# Designing a minibinder against a *Dysidea avara* protein

The target was pleckstrin homology domain-containing family M member 1-like isoform X1 from *Dysidea avara*, possibly a single domain of it.

Target sequence: MSSKKSEKERKDKIFKELSAVINNDQSARYFCDVLEAVFLHGLKNPKSLWPCLALLIPENIKLVLSALRNSQSDIWKCRAWLRLALVKGRLLEFFETLQKHTTTLQTHYSIEAFLRDPELCEVVLQLLKGVAGF

Starting binder sequence: SNIPKGTKEALEELRKVLEKNVGKEMAKIIYNAFVLVARRTNSEKTKKFIKSLIEFIRKNSGKKSSKELALESIQKAEKEFGNLFVAAILYAA

This is the structural model for those sequences.
Amino acid sequence: MSSKKSEKERKDKIFKELSAVINNDQSARYFCDVLEAVFLHGLKNPKSLWPCLALLIPENIKLVLSALRNSQSDIWKCRAWLRLALVKGRLLEFFETLQKHTTTLQTHYSIEAFLRDPELCEVVLQLLKGVAGF
Amino acid sequence: SNIPKGTKEALEELRKVLEKNVGKEMAKIIYNAFVLVARRTNSEKTKKFIKSLIEFIRKNSGKKSSKELALESIQKAEKEFGNLFVAAILYAA
Repeated sequence: MSSKKSEKERKDKIFKELSAVINNDQSARYFCDVLEAVFLHGLKNPKSLWPCLALLIPENIKLVLSALRNSQSDIWKCRAWLRLALVKGRLLEFFETLQKHTTTLQTHYSIEAFLRDPELCEVVLQLLKGVAGF
Repeated sequence: SNIPKGTKEALEELRKVLEKNVGKEMAKIIYNAFVLVARRTNSEKTKKFIKSLIEFIRKNSGKKSSKELALESIQKAEKEFGNLFVAAILYAA
């Protein structure tokens, strides 16, 4: 059972891993795993991850993801989207758009969540700008 | 890497049928996925499947929604080509 300090420690660890991934030229799989941890941190209901992300995903992409048999898993759809967004260079825009949806974040994420921490999100945005430029 | 002329003709016909029934963006995604599949698998099998898919879409045009036609087309392709199609359509999207 997580304490408030334990949630902060996990948030700090996720941030350090993102920084290391960018600086160490890590594989896209590792990077997507770390991003998944960002989107899961402080999530009030684990089953609301896909509903939260799907609001911002283009309809044609949602249809493709929902048509495939492995998409029976909402977690699989989330992972597939993050990987697709990274490969297609849409991840920065997606993250920026999500940050503007304050009510969505408040509905689905606790106040301690990574995604509701303005300092950590600004660092993520800067790291994503470096990846997009690369 | 070369796609035989007959398979390429079937691909172009599929693209036109899809554009009319599921819209230009979804048609492009599905078309590009099949281009990738056609390069990696038996050309005659791919051509036959594409023709059967065209017939399916034409037969169900006006009876099924654009969303249903797109969904079912993708599901049929995954059943036929397995993980090769999954990789192709995710890349094409």

All structures and binding effects described here were predicted by computation, and none was measured in a laboratory.

## Binder helices 4 and 5

Round 1 changed the binder's isoleucine 89 to leucine and leucine 90 to valine. Predicted binding was greatly reduced, so the starting design remained the template, the best design so far. Both helix 5 residues had rested against the target's Leu68, and Ile89 also met Val64. The variant could not be placed reliably, which suggested that side-chain shape mattered here as well as hydrophobicity.

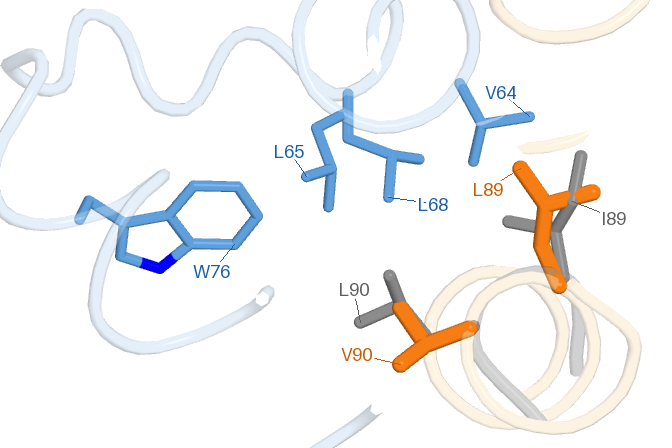
Leucine 90 to valine and isoleucine 89 to leucine near target Val64, Leu65, Leu68 and Trp76, with old side chains gray, new ones orange and target residues blue. These views use one predicted model apiece and draw its polar contacts as dashes; a bond that most other predictions lack is treated as absent in the text.

Round 2 replaced glutamate 78 with arginine and leucine 90 with asparagine. Computed binding went down, and the template was kept. Glu78, in helix 4, had lain against target Leu68 and Arg69 and hydrogen-bonded to the Arg69 backbone. No dependable pose emerged. A positive charge beside Arg69 or a polar amide beside Leu68 could have been responsible.

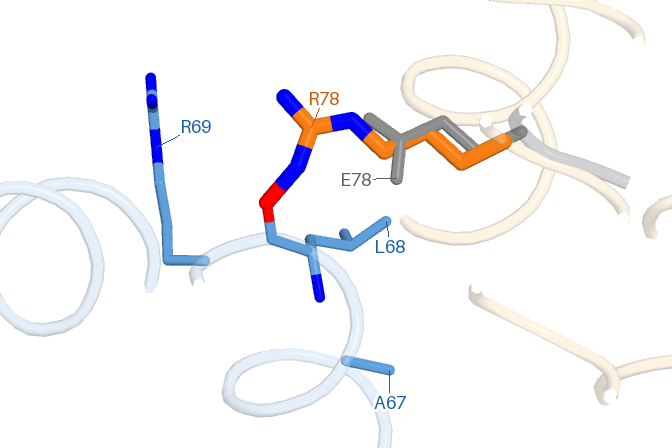
Glutamate 78 to arginine beside target Ala67, Leu68 and Arg69.

In round 3, asparagine 83 became glutamine and tyrosine 91 became alanine, both in helix 5. Predicted binding improved, and this variant became the template. Asn83 had made no consistent contact, and Gln83 only grazed target Arg69. Tyr91 had formed a backbone hydrogen bond to target Lys88, which Ala91 merely brushed. These contacts did not explain the gain.

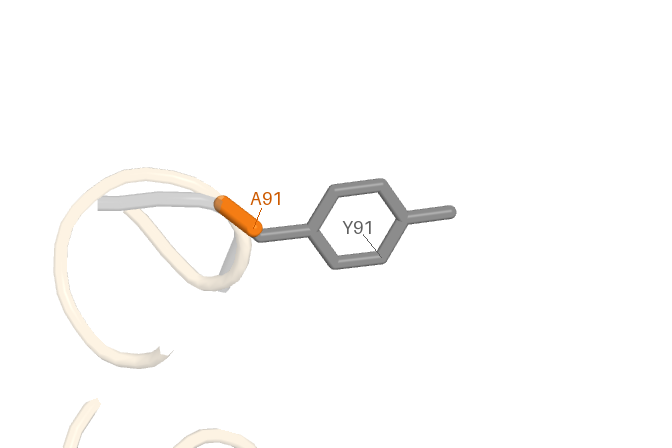
Tyrosine 91 to alanine, with no target residue near enough to be drawn.

Round 4 changed alanine 87 to isoleucine. By the model, the binder was more likely to bind, and the replacement was carried forward. Ala87, in helix 5, had no lasting contact, whereas Ile87 reached target Phe15, Leu18 and Ser19. The larger hydrocarbon side chain probably covered hydrophobic surface that a methyl group could not reach. The pose also shifted: binder Leu36 met Phe15, while binder Glu25 lost its hydrogen bond to target Asn60.

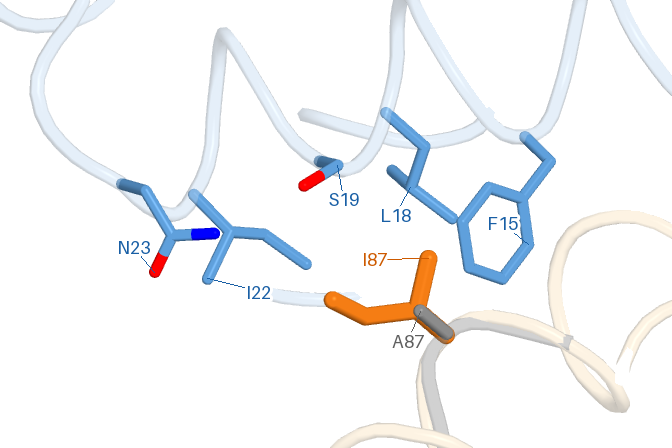
Alanine 87 to isoleucine near target Phe15, Leu18, Ser19, Ile22 and Asn23, with the old binder laid onto the new pose.

## The hydrophobic surface and its polar borders

Round 5 converted lysine 67 to alanine and alanine 92 to leucine. Computed binding fell sharply, and the pair was discarded. Lys67, in helix 4, had leaned on target Leu63, a contact that alanine did not keep. Leu92, in helix 5, touched target Lys11 but lacked the backbone hydrogen bond that Ala92 had made to it. Binder Leu71 and Leu90 also lost hydrophobic contacts, and new hydrogen bonds elsewhere apparently did not compensate.

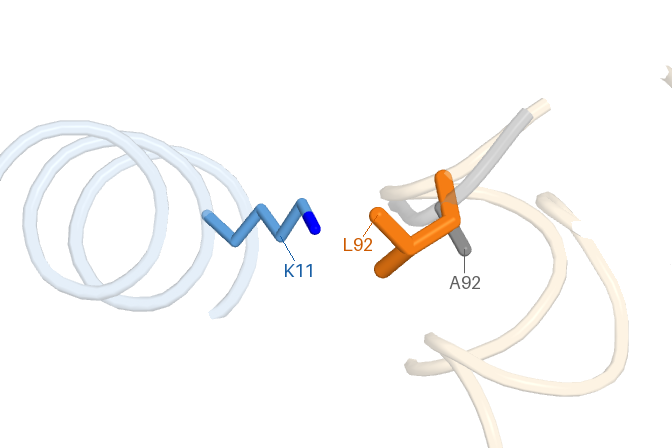
Alanine 92 to leucine beside target Lys11.

Round 6 made a single replacement, glutamate 78 to lysine. Predicted binding was reduced, so glutamate stayed. Lys78 lay against target Leu68 and hydrogen-bonded to its backbone, but gave up glutamate's contacts with Arg69. Although binder Ile74 and Leu90 gained contact with Leu68, a positive side chain seemed a poorer neighbour for the target's arginine.

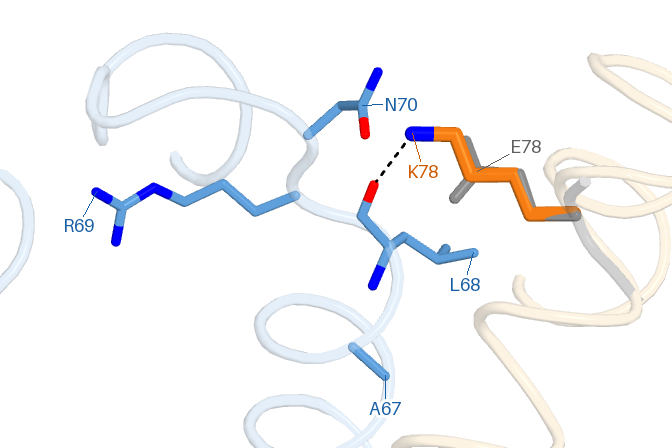
Glutamate 78 to lysine near target Ala67, Leu68, Arg69 and Asn70.

In round 7, arginine 40 was changed to phenylalanine and isoleucine 89 to threonine. The variant was far less likely to bind, by the model, and was dropped. Arg40, in helix 2, had formed a salt bridge with target Asp12 and rested against Phe15. Phenylalanine could not supply that charge, and threonine brought a hydroxyl to the position facing target Val64 and Leu68. Either might explain why no reliable pose was found.

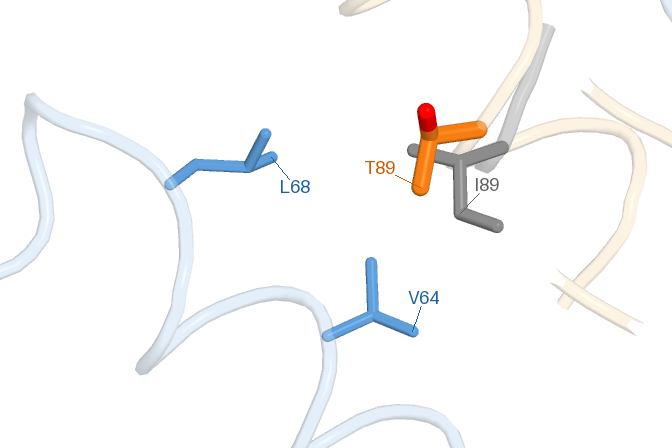
Isoleucine 89 to threonine beside target Val64 and Leu68.

Round 8 changed isoleucine 89 to glutamate and alanine 91 to glycine. Predicted binding was greatly reduced, and the template stood. With the placement left uncertain, the cause could only be inferred. A carboxylate would be costly to bury against target Val64 and Leu68. Ala91 by now nestled against target Ile14 and Phe15, and glycine would both remove its methyl group and tend to loosen the helix.

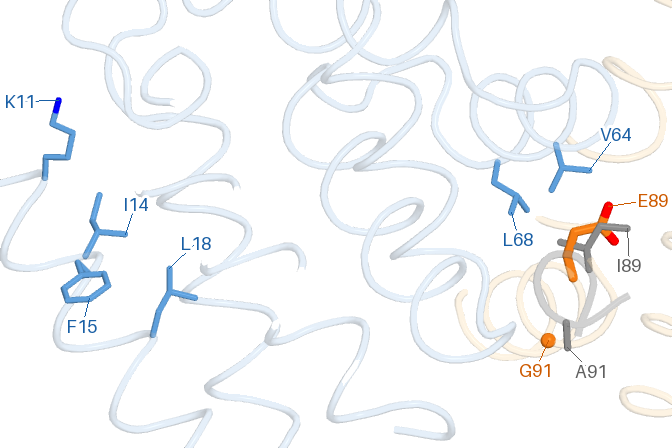
Isoleucine 89 to glutamate and alanine 91 to glycine near target Lys11, Ile14, Phe15, Leu18, Val64 and Leu68.

## Around the target's Phe15 and Arg69

Round 9 replaced leucine 84, in helix 5, with tryptophan. Computed binding went down, and leucine was retained. Both side chains touched target Phe15, so the large ring found no additional partner. Binder Arg40 also came close to target Lys16, a pairing of like charges. The extra bulk may have disturbed the local fit.

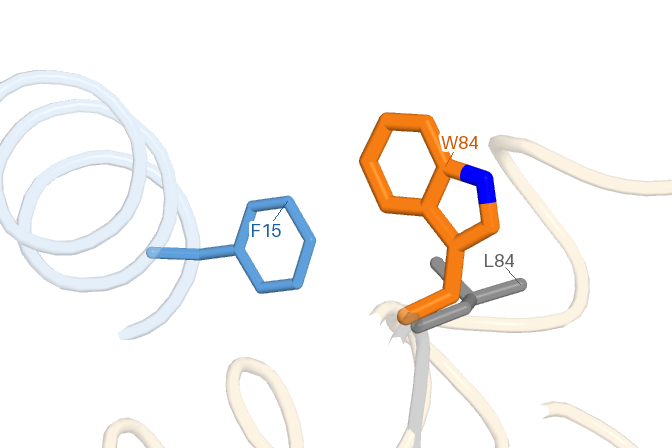
Leucine 84 to tryptophan beside target Phe15.

Round 10 combined alanine 70 to proline with leucine 84 to methionine. Predicted binding dropped steeply, and neither replacement was kept. Ala70 had only skimmed target Leu63, while Leu84 had met Phe15, and the variant had no trustworthy pose. Proline lacks the amide hydrogen needed within a helix and may have distorted helix 4, although a contribution from the flexible methionine could not be excluded.

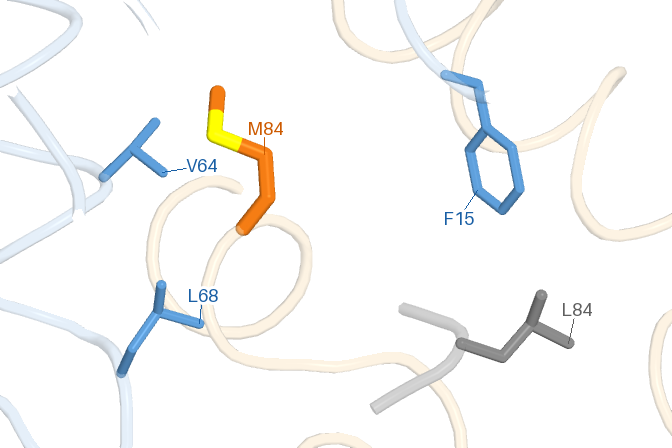
Leucine 84 to methionine near target Phe15, Val64 and Leu68, with the variant laid onto the earlier design's pose.

In round 11, glutamate 78 became aspartate and alanine 93 became methionine. The model made binding less likely, leaving the template in place. Asp78 kept the contacts with target Leu68 and Arg69 and added a salt bridge to Arg69. Met93, at the binder's tail, reached target Ile61 and Val64. However, binder Ile89 lost target Leu68, and binder Leu90 lost Leu65. Gains at the edge may have been outweighed by poorer packing at the centre.

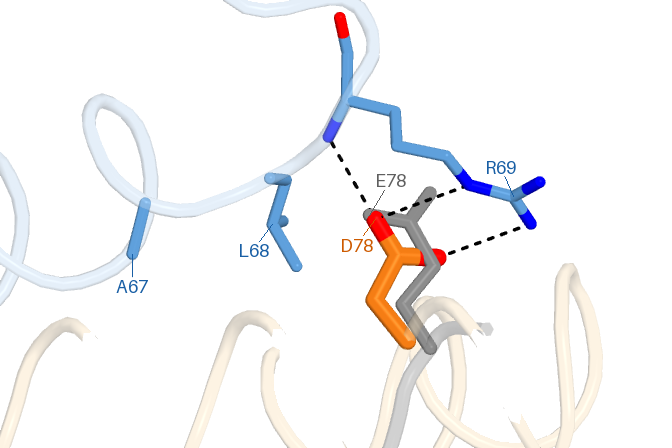
Glutamate 78 to aspartate beside target Ala67, Leu68 and Arg69.

## The face of binder helix 2

Round 12 changed leucine 36 to glutamine and leucine 71 to asparagine. Predicted binding was reduced, and both leucines stayed. Leu36, in helix 2, had touched target Asp12 and Phe15, but glutamine kept only Phe15. Leu71, in helix 4, had spanned target Leu63 and Ala67, but asparagine kept only Ala67. Despite some new contacts elsewhere, polar amides probably covered these largely nonpolar surfaces less well.

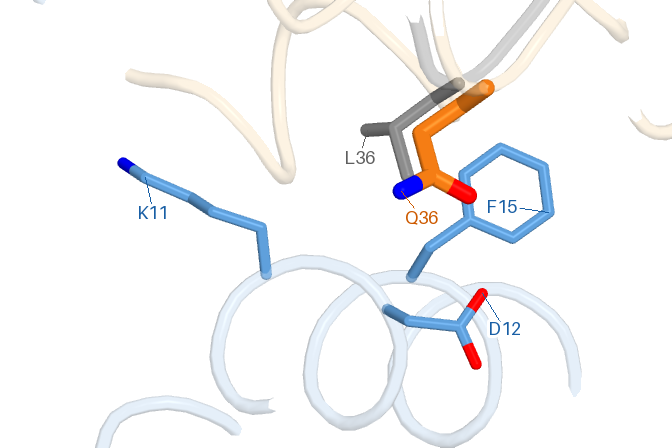
Leucine 36 to glutamine near target Lys11, Asp12 and Phe15.

Round 13 replaced arginine 39 with phenylalanine. Predicted binding was essentially unchanged, and the template kept its arginine. Both residues lay against target Lys8, and phenylalanine removed the closeness of two positive charges. That repulsion may have been weak, or its relief offset by the loss of other arginine interactions.

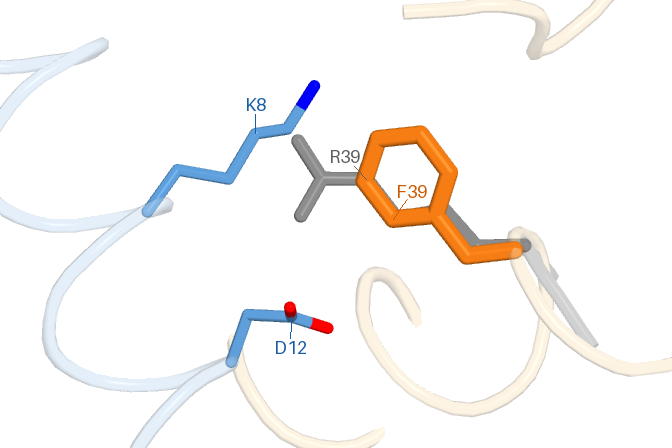
Arginine 39 to phenylalanine near target Lys8 and Asp12.

In round 14, asparagine 32 was changed to phenylalanine and leucine 84 to isoleucine. Computed binding went up, and the variant became the template. Asn32, in helix 2, had scarcely reached target Lys11, whereas Phe32 lay against Glu7 and Lys8, whose hydrocarbon stems can support an aromatic ring. Ile84 preserved the contact with target Phe15. Binder Leu36 gained target Lys11, while binder Met26 lost Asn60 and Val64. The ring offered a plausible explanation, but neither replacement was tested alone.

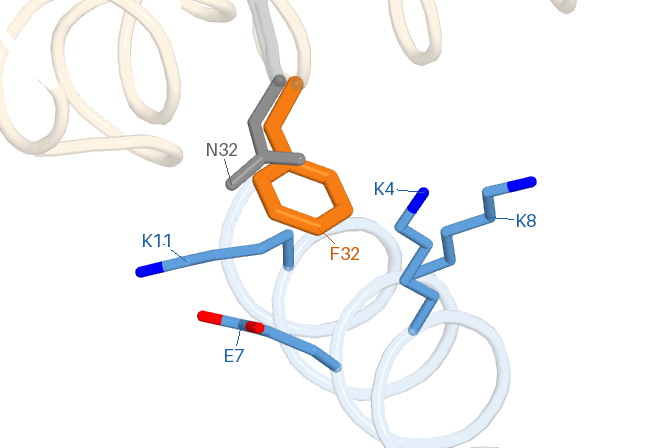
Asparagine 32 to phenylalanine near target Lys4, Glu7, Lys8 and Lys11.

Round 15 changed lysine 28 to histidine and alanine 88 to valine. Predicted binding was greatly reduced, and the pair was set aside. His28, in helix 2, lost the salt bridge that lysine had made with target Glu7. Val88, in helix 5, lost alanine's contact with target Phe15 despite being larger. Binder Leu36 also parted from target Lys11, Asp12 and Phe15, suggesting that this side of the interface had loosened.

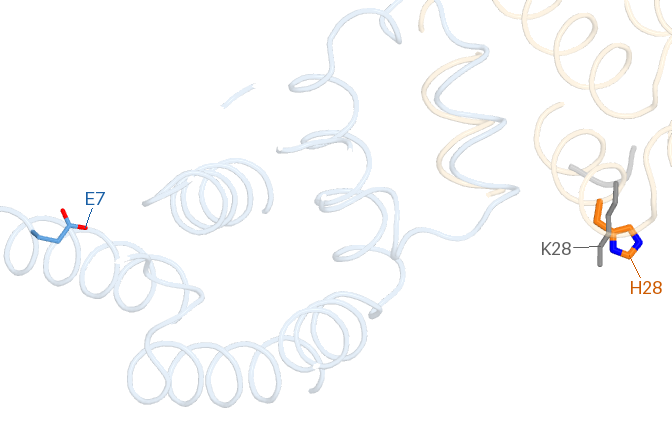
Lysine 28 to histidine beside target Glu7.

Round 16 reversed two charges, changing lysine 28 to glutamate and glutamate 78 to lysine. Computed binding went down, so the template was retained. Glu28 lost the salt bridge to target Glu7, and Lys78 again held target Leu68 without Arg69. Binder Ile84, Ile87 and Leu90 each lost a hydrophobic contact. Lys78 alone had lowered predicted binding in round 6, so the cost of Glu28 remained uncertain.

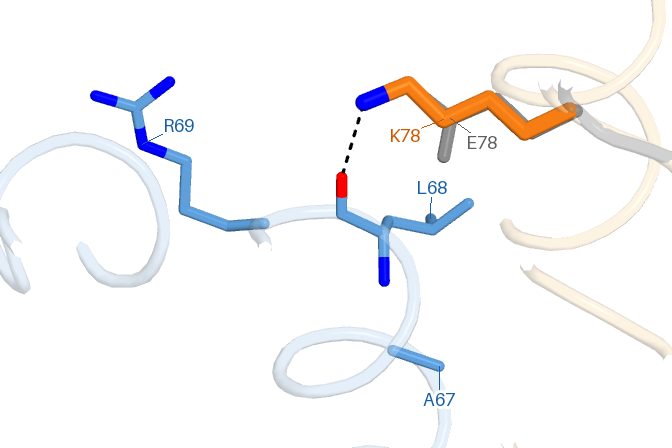
Glutamate 78 to lysine beside target Ala67, Leu68 and Arg69.

## What this target wants from a binder

The best design came from round 14 and carried Phe32, Gln83, Ile84, Ile87 and Ala91. Its predicted binding was greatly improved over the start, and its interface was modelled with confidence.

Final binder sequence: SNIPKGTKEALEELRKVLEKNVGKEMAKIIYFAFVLVARRTNSEKTKKFIKSLIEFIRKNSGKKSSKELALESIQKAEKEFGQIFVIAILAAA

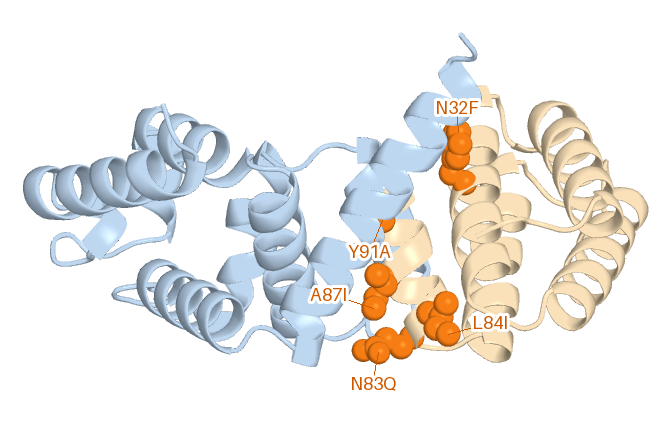
The final complex, with the target pale blue, the binder pale orange and side chains that differ from the start as orange spheres.

The predictions favored a closely fitted hydrophobic helix 5. Binder Ile87, the only gain isolated by a single replacement, covered target Phe15, Leu18, Ser19 and Ile22. Binder Val86, Ile89 and Leu90 together met target Leu18, Val64, Leu65, Leu68 and Trp76. Around target Phe15, the preferred design had medium aliphatic residues at binder positions 36 and 84 and small alanines at 88 and 91.

At the borders, the predictions favored binder Lys28 opposite target Glu7, Arg40 opposite Asp12, and Glu78 beside Arg69. Binder Phe32 lay over target Glu7 and Lys8, and binder Leu71 over Leu63 and Ala67. Position 39 tolerated arginine or phenylalanine.

The clearest things to avoid, by the model, were lysine at binder position 78 and tryptophan at 84. Any replacement of Ile89, polar residues at 36, 71 or 90, larger residues at 88 or 92, proline at 70 and glycine at 91 also appeared unfavorable, although each was tested only alongside another change.